The target is a bacterial tRNA (guanine-N1)-methyltransferase.

Target sequence: MVPAPATAADAAEVMVLQRCCWVAEAITNQTTDIPPLHESLEVVRSWMPHAWVLRDQGRLIGAVRGFVDGDTWQIGRLMVAPDRQGEGLGGLLLRHIEAQAPADVAWLVLFTGASSERNLGHYRRAGYVDFDAAPGLVFLRKPR

Starting minibinder, the first reference: MTLFELMRDAMREMVDNGVSEEEARRIIRRYLERFEEAAEGNPDDPVYQRLREFIEDTSDLLEDL

Co-folded model of the target and the binder:
């Protein structure tokens, strides 16, 4: 199965999936102060042009987005439906969004919660290295 | 803010933006089923034990609407 470009019609399902996916993050990091849990439908709709969705027989099972900021490709909202985790779909989505990076960016960039050991391990194994931090967050990057 | 409140707010967002109440409930219910599957597969994991509480609270929301 192959990720497809998202459209505005995907936004409602993506919003619900996003809240479901970041619930586990909230439990792990002991905080609900996590922007994906609170994004409005209007905001989610606004970034659909930068997103790709993964469906299995019509069911939305994953998403990811990327956008250019300076010489970086900012990867975010990488998510897999809770019942489909552990099948390598996160890696599939990550590889897909990396391939979408414009030729003129120098860096692929993402971030995750500082206590999210599974996510940190996943990104480090994918070649990302820590390069910055903020309260509760680790920022990671990889050369394009 | 509770995980139940997050889904109640998602329902409101959808309805306020023109999604029918029936469709909004269908979308939320679809993802509740996925949480239930994940929780059933990981009964001893503390993360999934807390997710079971979330699933129960959100299911009550859908019954009240």

All structures and binding effects here are computed rather than measured, so they may be mistaken.

Binder Ala24, in helix 2, has no steady contact with the target. Does A24F damage the interface?

Result: Yes, binding is predicted to suffer. The variant cannot be placed reliably on the target, so contacts offer no explanation. The starting design remains the reference.

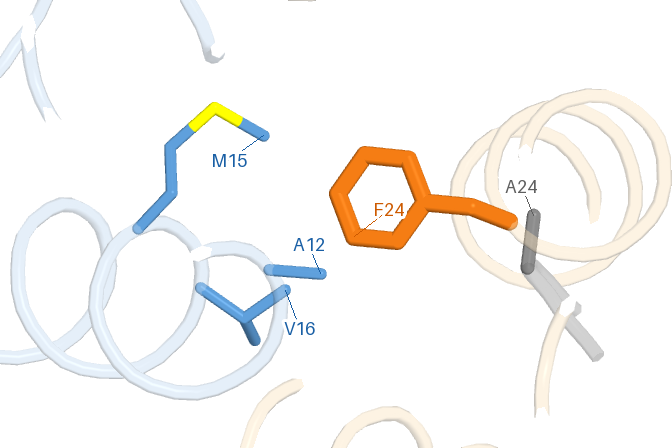
A24F near target Ala12, Met15 and Val16, with the old side chain gray, the new one orange and target residues blue. These views use one predicted model apiece and draw its polar contacts as dashes; the text counts only contacts that most of the models share.

Binder Ser20 sits in a loop and makes no lasting target contact. Does S20A make the association less stable?

Result: Yes, the modelled association weakens, and Ser20 stays. No dependable binding arrangement emerges. The serine hydroxyl might support the loop, but that is conjecture.

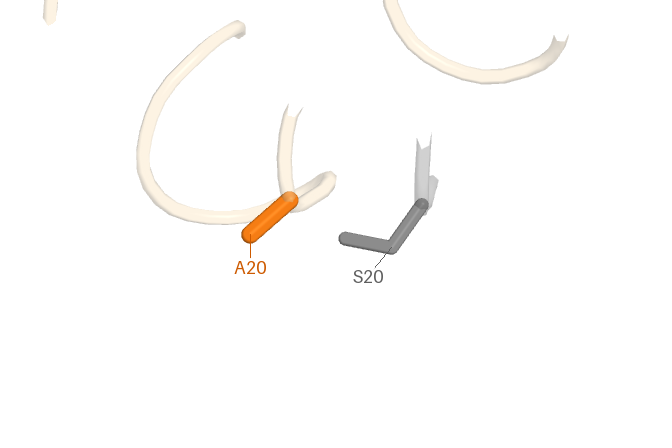
S20A, with no target residue close enough to be drawn.

Binder Phe35, in helix 2, rests against target Cys20 and Pro82. What is the binding consequence of F35I?

Result: Reduced predicted binding, so Phe35 stays. The variant's placement is uncertain. A smaller, branched side chain may fail to cover the surface that the flat ring reaches.

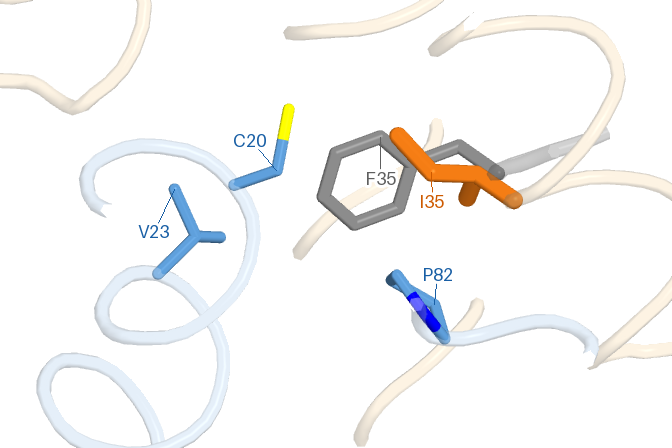
F35I laid onto the reference pose, beside target Cys20, Val23 and Pro82.

Binder Arg50, in helix 3, lies against target Ile27. Would R50Y tighten or loosen the grip on the target?

Result: Loosen it, by prediction, and Arg50 stays. A ring might seem a good partner for isoleucine, but no trustworthy complex emerges, leaving the cause unclear.

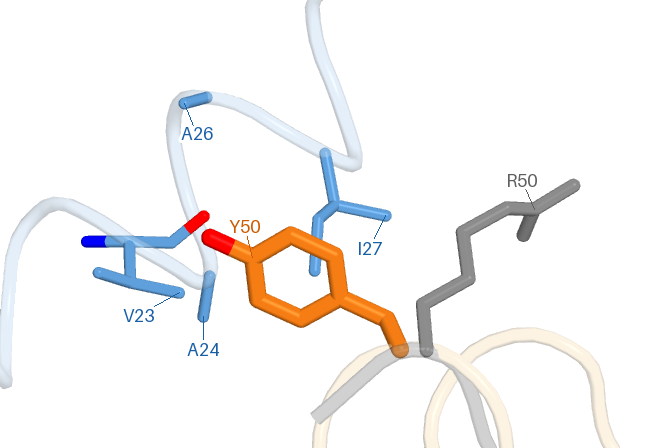
R50Y laid onto the reference pose, beside target Val23, Ala24, Ala26 and Ile27.

In helix 2, binder Tyr31 touches target Val16, Leu17 and Cys20 and hydrogen-bonds to the Leu60 backbone. Binder Arg34 meets target Asp83 and the like-charged Arg59. Is Y31W+R34K neutral for binding?

Result: No, it is predicted to be detrimental, and both mutations are dropped. The variant finds no convincing placement. Losing the tyrosine hydroxyl could matter, but this pair cannot assign blame.

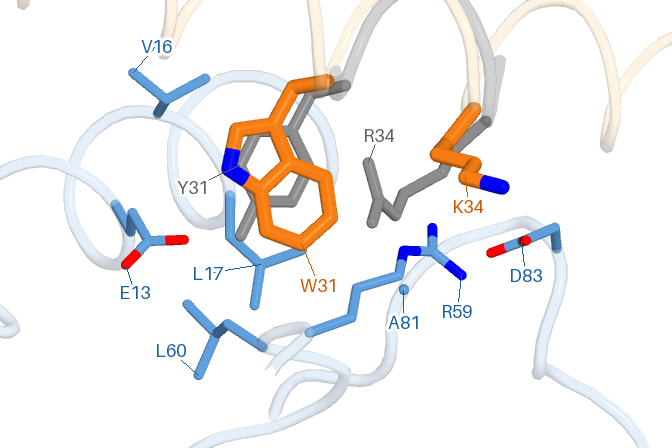
Y31W+R34K among target Val16, Leu17, Arg59, Leu60 and Asp83.

Binder Glu23, in helix 2, has no consistent partner on the target. Would E23Y bind better or worse than the reference?

Result: Far better, by prediction, and it becomes the reference. Tyr23 hydrogen-bonds to target Glu13 and the Leu60 backbone and leans on Arg59. Binder Leu3 trades target Val23 for Ala26 and Leu37, while binder Met14 gains target Glu13. The ring and hydroxyl probably provide an anchor that reseats the binder, and removing a negative charge near target Glu13 may also help.

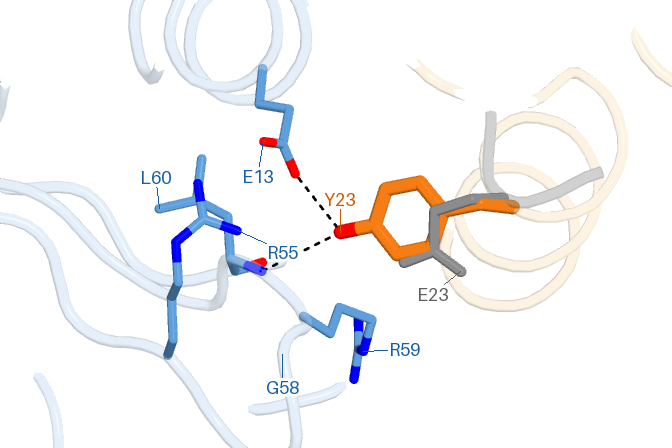
E23Y with the old binder laid onto the new pose, near target Glu13, Arg59 and Leu60.

With Tyr23 now beside it, binder Ala24 still lacks a steady target contact. Does A24F damage this interface?

Result: Yes, predicted binding suffers badly, and Ala24 stays. Phe24 reaches target Val16, but binder Leu3, Met7 and Asn17 lose their respective contacts with target Leu37, Cys20 and Arg45. Although helix 2 gains packing, the added bulk may lever helix 1 out of place.

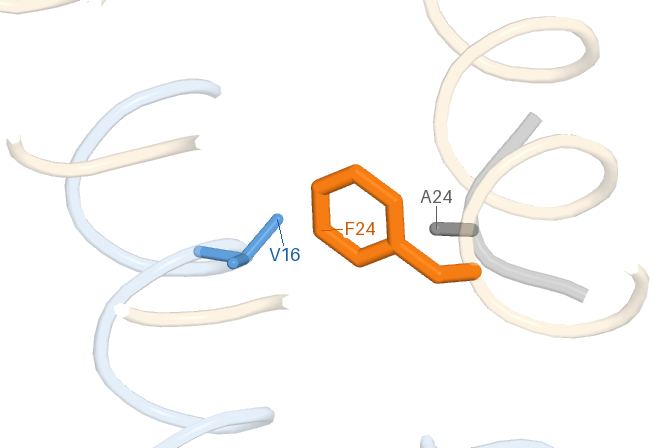
A24F beside target Val16.

Binder Ile27, in helix 2, now lies against target Arg59. Does I27E make the association less stable?

Result: Yes, the computed association is less stable, so Ile27 stays. Glu27 keeps the contact and adds a salt bridge to target Arg59, so the contacts do not explain the decline. Stripping water from the carboxylate may cost more than the bridge repays.

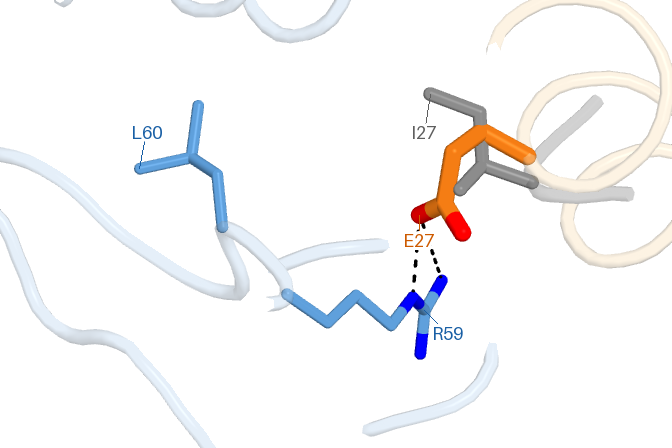
I27E beside target Arg59 and Leu60.

Binder Met14, in helix 1, nestles among target Ala12, Glu13 and Val16. What does M14V do to binding?

Result: Predicted binding is greatly reduced, and Met14 stays. The complex has no well-defined arrangement. Valine is probably too short to fill this space, and it also favors helices less than methionine does.

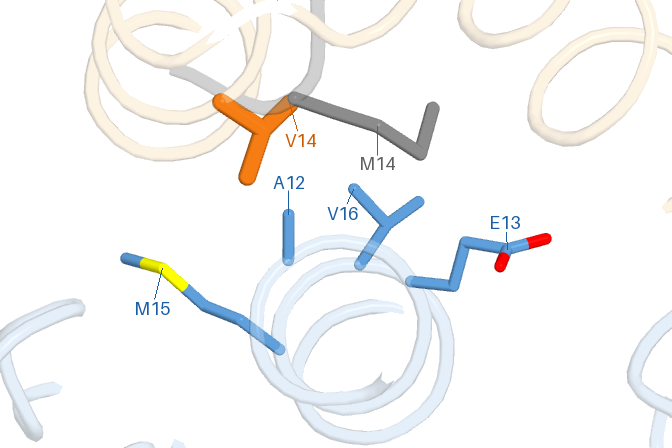
M14V near target Ala12, Glu13, Met15 and Val16.

Binder Met7, in helix 1, presses against target Arg19 and Cys20. Would M7Q tighten or loosen the grip?

Result: The modelled grip loosens sharply, and Met7 stays. No reliable placement is found. Glutamine has a similar length but a polar tip, suggesting that this site needs hydrophobic character as well as reach.

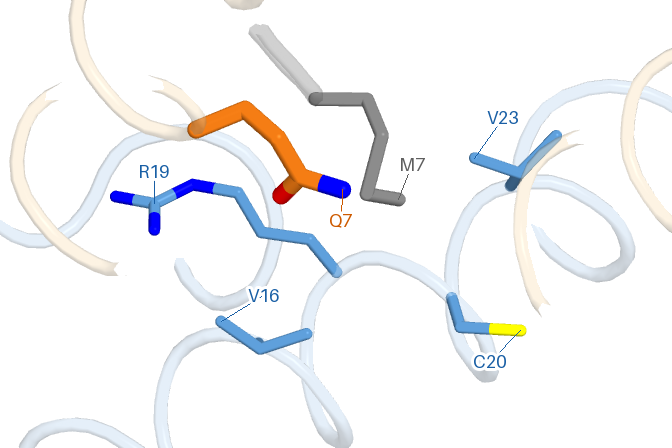
M7Q near target Val16, Arg19, Cys20 and Val23.

Binder Phe54, in helix 3, covers target Val23. Is F54Q a neutral change?

Result: No, it is predicted to be highly detrimental, so Phe54 stays. Gln54 makes no lasting target contact and, despite gains elsewhere, binder Leu3 loses target Ala26, Ile27 and Thr32. The ring likely supports a hydrophobic cluster that also positions the start of helix 1.

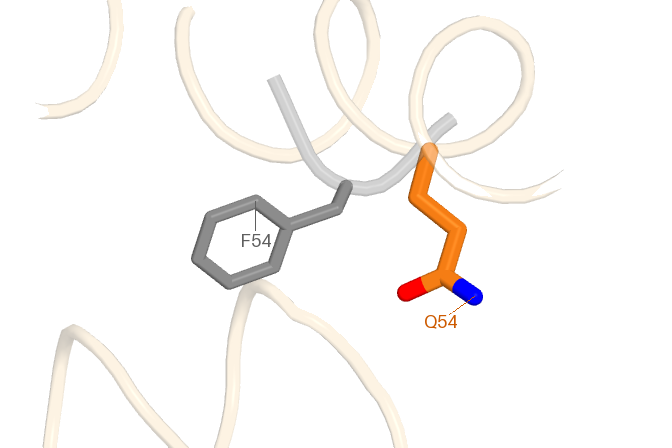
F54Q with the old binder laid onto the new pose and no target residue near enough to draw.

Binder Val47, in helix 3, touches target Ile27 and Thr28. Would V47E bind better or worse than the reference?

Result: Better, by prediction, and Glu47 joins Tyr23 in the new reference. Glu47 gives up target Ile27 but stays against Thr28 and hydrogen-bonds to it. Helix 1 also gains packing with target Val23 and Leu41. A carboxylate plausibly suits the threonine hydroxyl, which valine cannot satisfy.

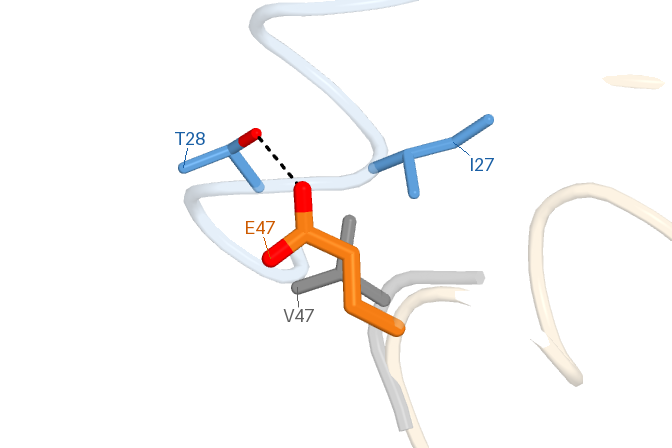
V47E beside target Ile27 and Thr28.

In this reference, binder Met7 still meets target Arg19 and Cys20. Does M7Q damage the interface now?

Result: Yes, predicted binding again suffers severely, and Met7 stays. The variant's position is once more unresolved. Glu47 apparently cannot make up for losing a nonpolar side chain here.

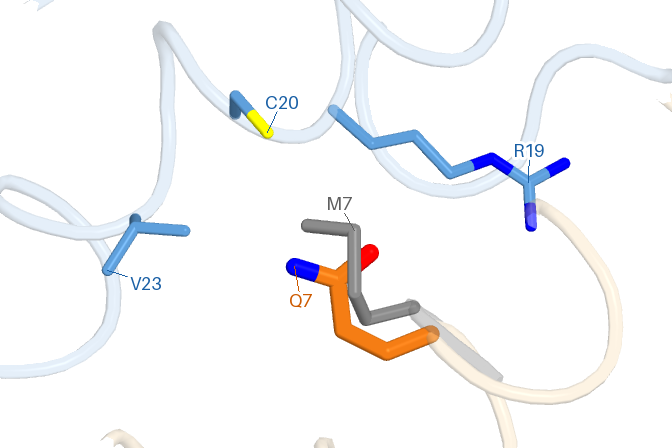
M7Q laid onto the reference pose, beside target Arg19, Cys20 and Val23.

Binder Arg34, in helix 2, now lies along target Pro82 and Asp83. Does R34K make the association less stable?

Result: No, computed stability is about the same, and the reference keeps Arg34. Lys34 touches the same residues, suggesting that either long, positive side chain serves.

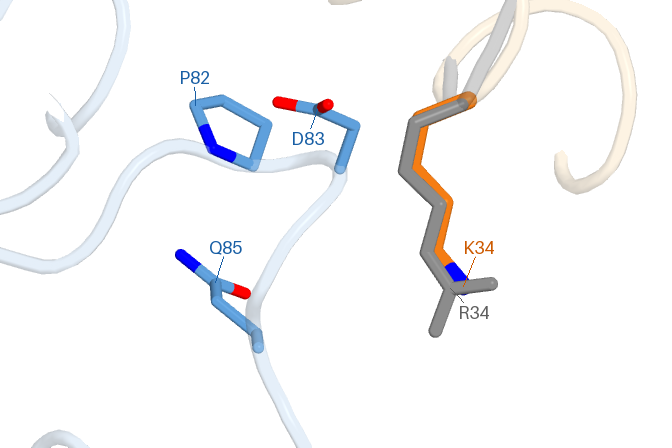
R34K near target Pro82, Asp83 and Gln85.

In helix 1, binder Ala10 touches target Arg19, and binder Glu13 touches target Met15 and Leu41. What is the binding consequence of A10L+E13V?

Result: Greatly reduced predicted binding, and neither mutation is kept. Leu10 adds target Met15 and Val16, and Val13 retains the old partners. However, binder Met7 loses target Arg19 and Cys20, and binder Met14 loses target Ala12. Leucine may wedge the methionines away, although neither mutation is tested alone.

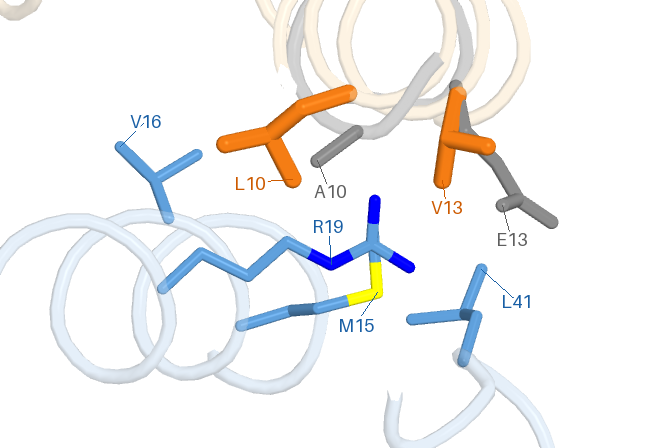
A10L+E13V among target Met15, Val16, Arg19 and Leu41.

Binder Asn17, in helix 1, touches target Leu41 and hydrogen-bonds to Arg45, while binder Glu21, in helix 2, has no steady target partner. Would N17E+E21A tighten or loosen the grip?

Result: The predicted grip tightens, and both mutations enter the reference. Glu17 forms a salt bridge with target Arg45, keeps Leu41 and adds Ala12. Binder Ala21 stays off the interface. The charge pair is a plausible cause, but its effect cannot be separated from that of E21A.

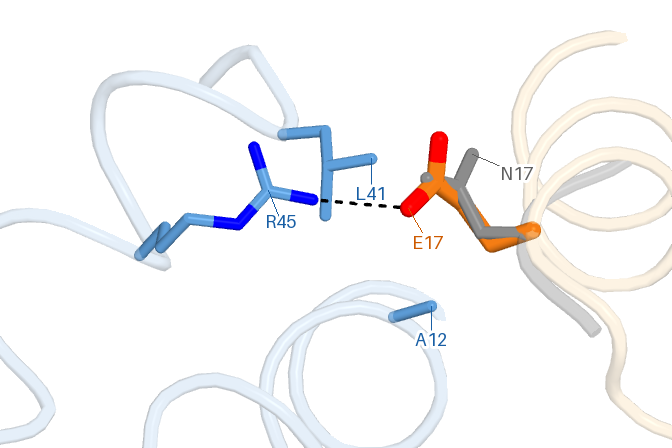
N17E beside target Ala12, Leu41 and Arg45.

Binder Leu6, in helix 1, touches target Thr32 and His38, and its backbone hydrogen-bonds to target Arg19. Binder Tyr31, in helix 2, now meets target Cys20, Ala81 and Pro82. Is L6V+Y31W neutral for binding?

Result: Yes, it is predicted to be roughly neutral, and the reference stands. Val6 keeps the backbone bond and shifts its packing to target Arg19 and Leu37. Trp31 adds target Val16 and Leu17, while binder Ala10 and Arg30 lose target Met15 and Arg59, respectively. Gains and losses may cancel.

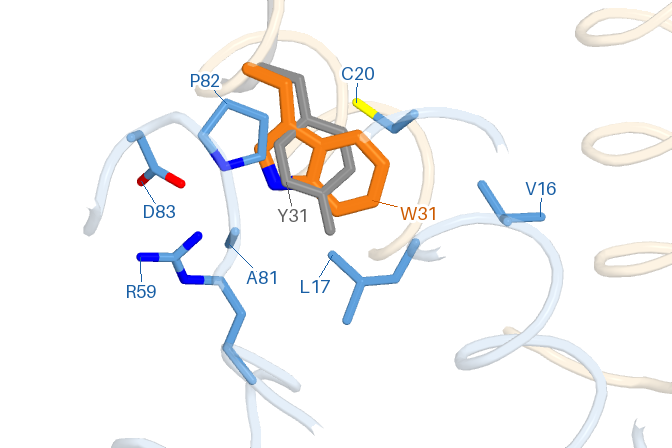
Y31W among target Val16, Leu17, Cys20, Ala81 and Pro82.

The best design overall carries N17E+E21A+E23Y+V47E and is predicted to bind far better than the start, with a confidently modelled interface.

Final sequence: MTLFELMRDAMREMVDEGVSAEYARRIIRRYLERFEEAAEGNPDDPEYQRLREFIEDTSDLLEDL

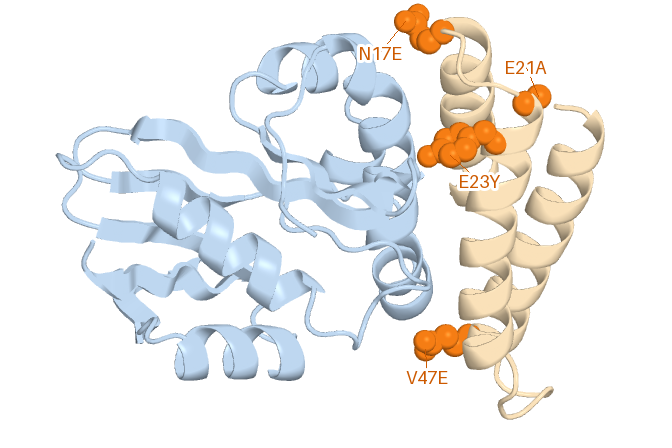
The final complex, with the target pale blue, the binder pale orange and side chains that differ from the start as orange spheres.

The predictions favor a nonpolar binder face along the target stretch from Ala12 to Ile27. Binder Met7 and Met14 supply long hydrophobic side chains, Phe35 and Phe54 set rings against target Val23, and binder Leu3 and Leu51 cover target Ile27.

Around that face, they favor well-placed polar partners. The largest gain comes from binder Tyr23, which reaches target Glu13, Arg59 and the Leu60 backbone. Binder Glu47 suits target Thr28, and binder Glu17, tested only with Ala21, pairs with target Arg45. Binder position 34 accepts arginine or lysine, and position 31 tolerates tryptophan in the final setting, at least alongside Val6.

The predictions argue against glutamine at binder positions 7 and 54, smaller branched residues at 14 and 35, glutamate at 27, a bulky ring at 24, and A10L+E13V. S20A and R50Y also fare poorly in the starting design, for unclear reasons. An added contact, even a salt bridge, need not improve predicted binding, especially when existing packing is lost along the way.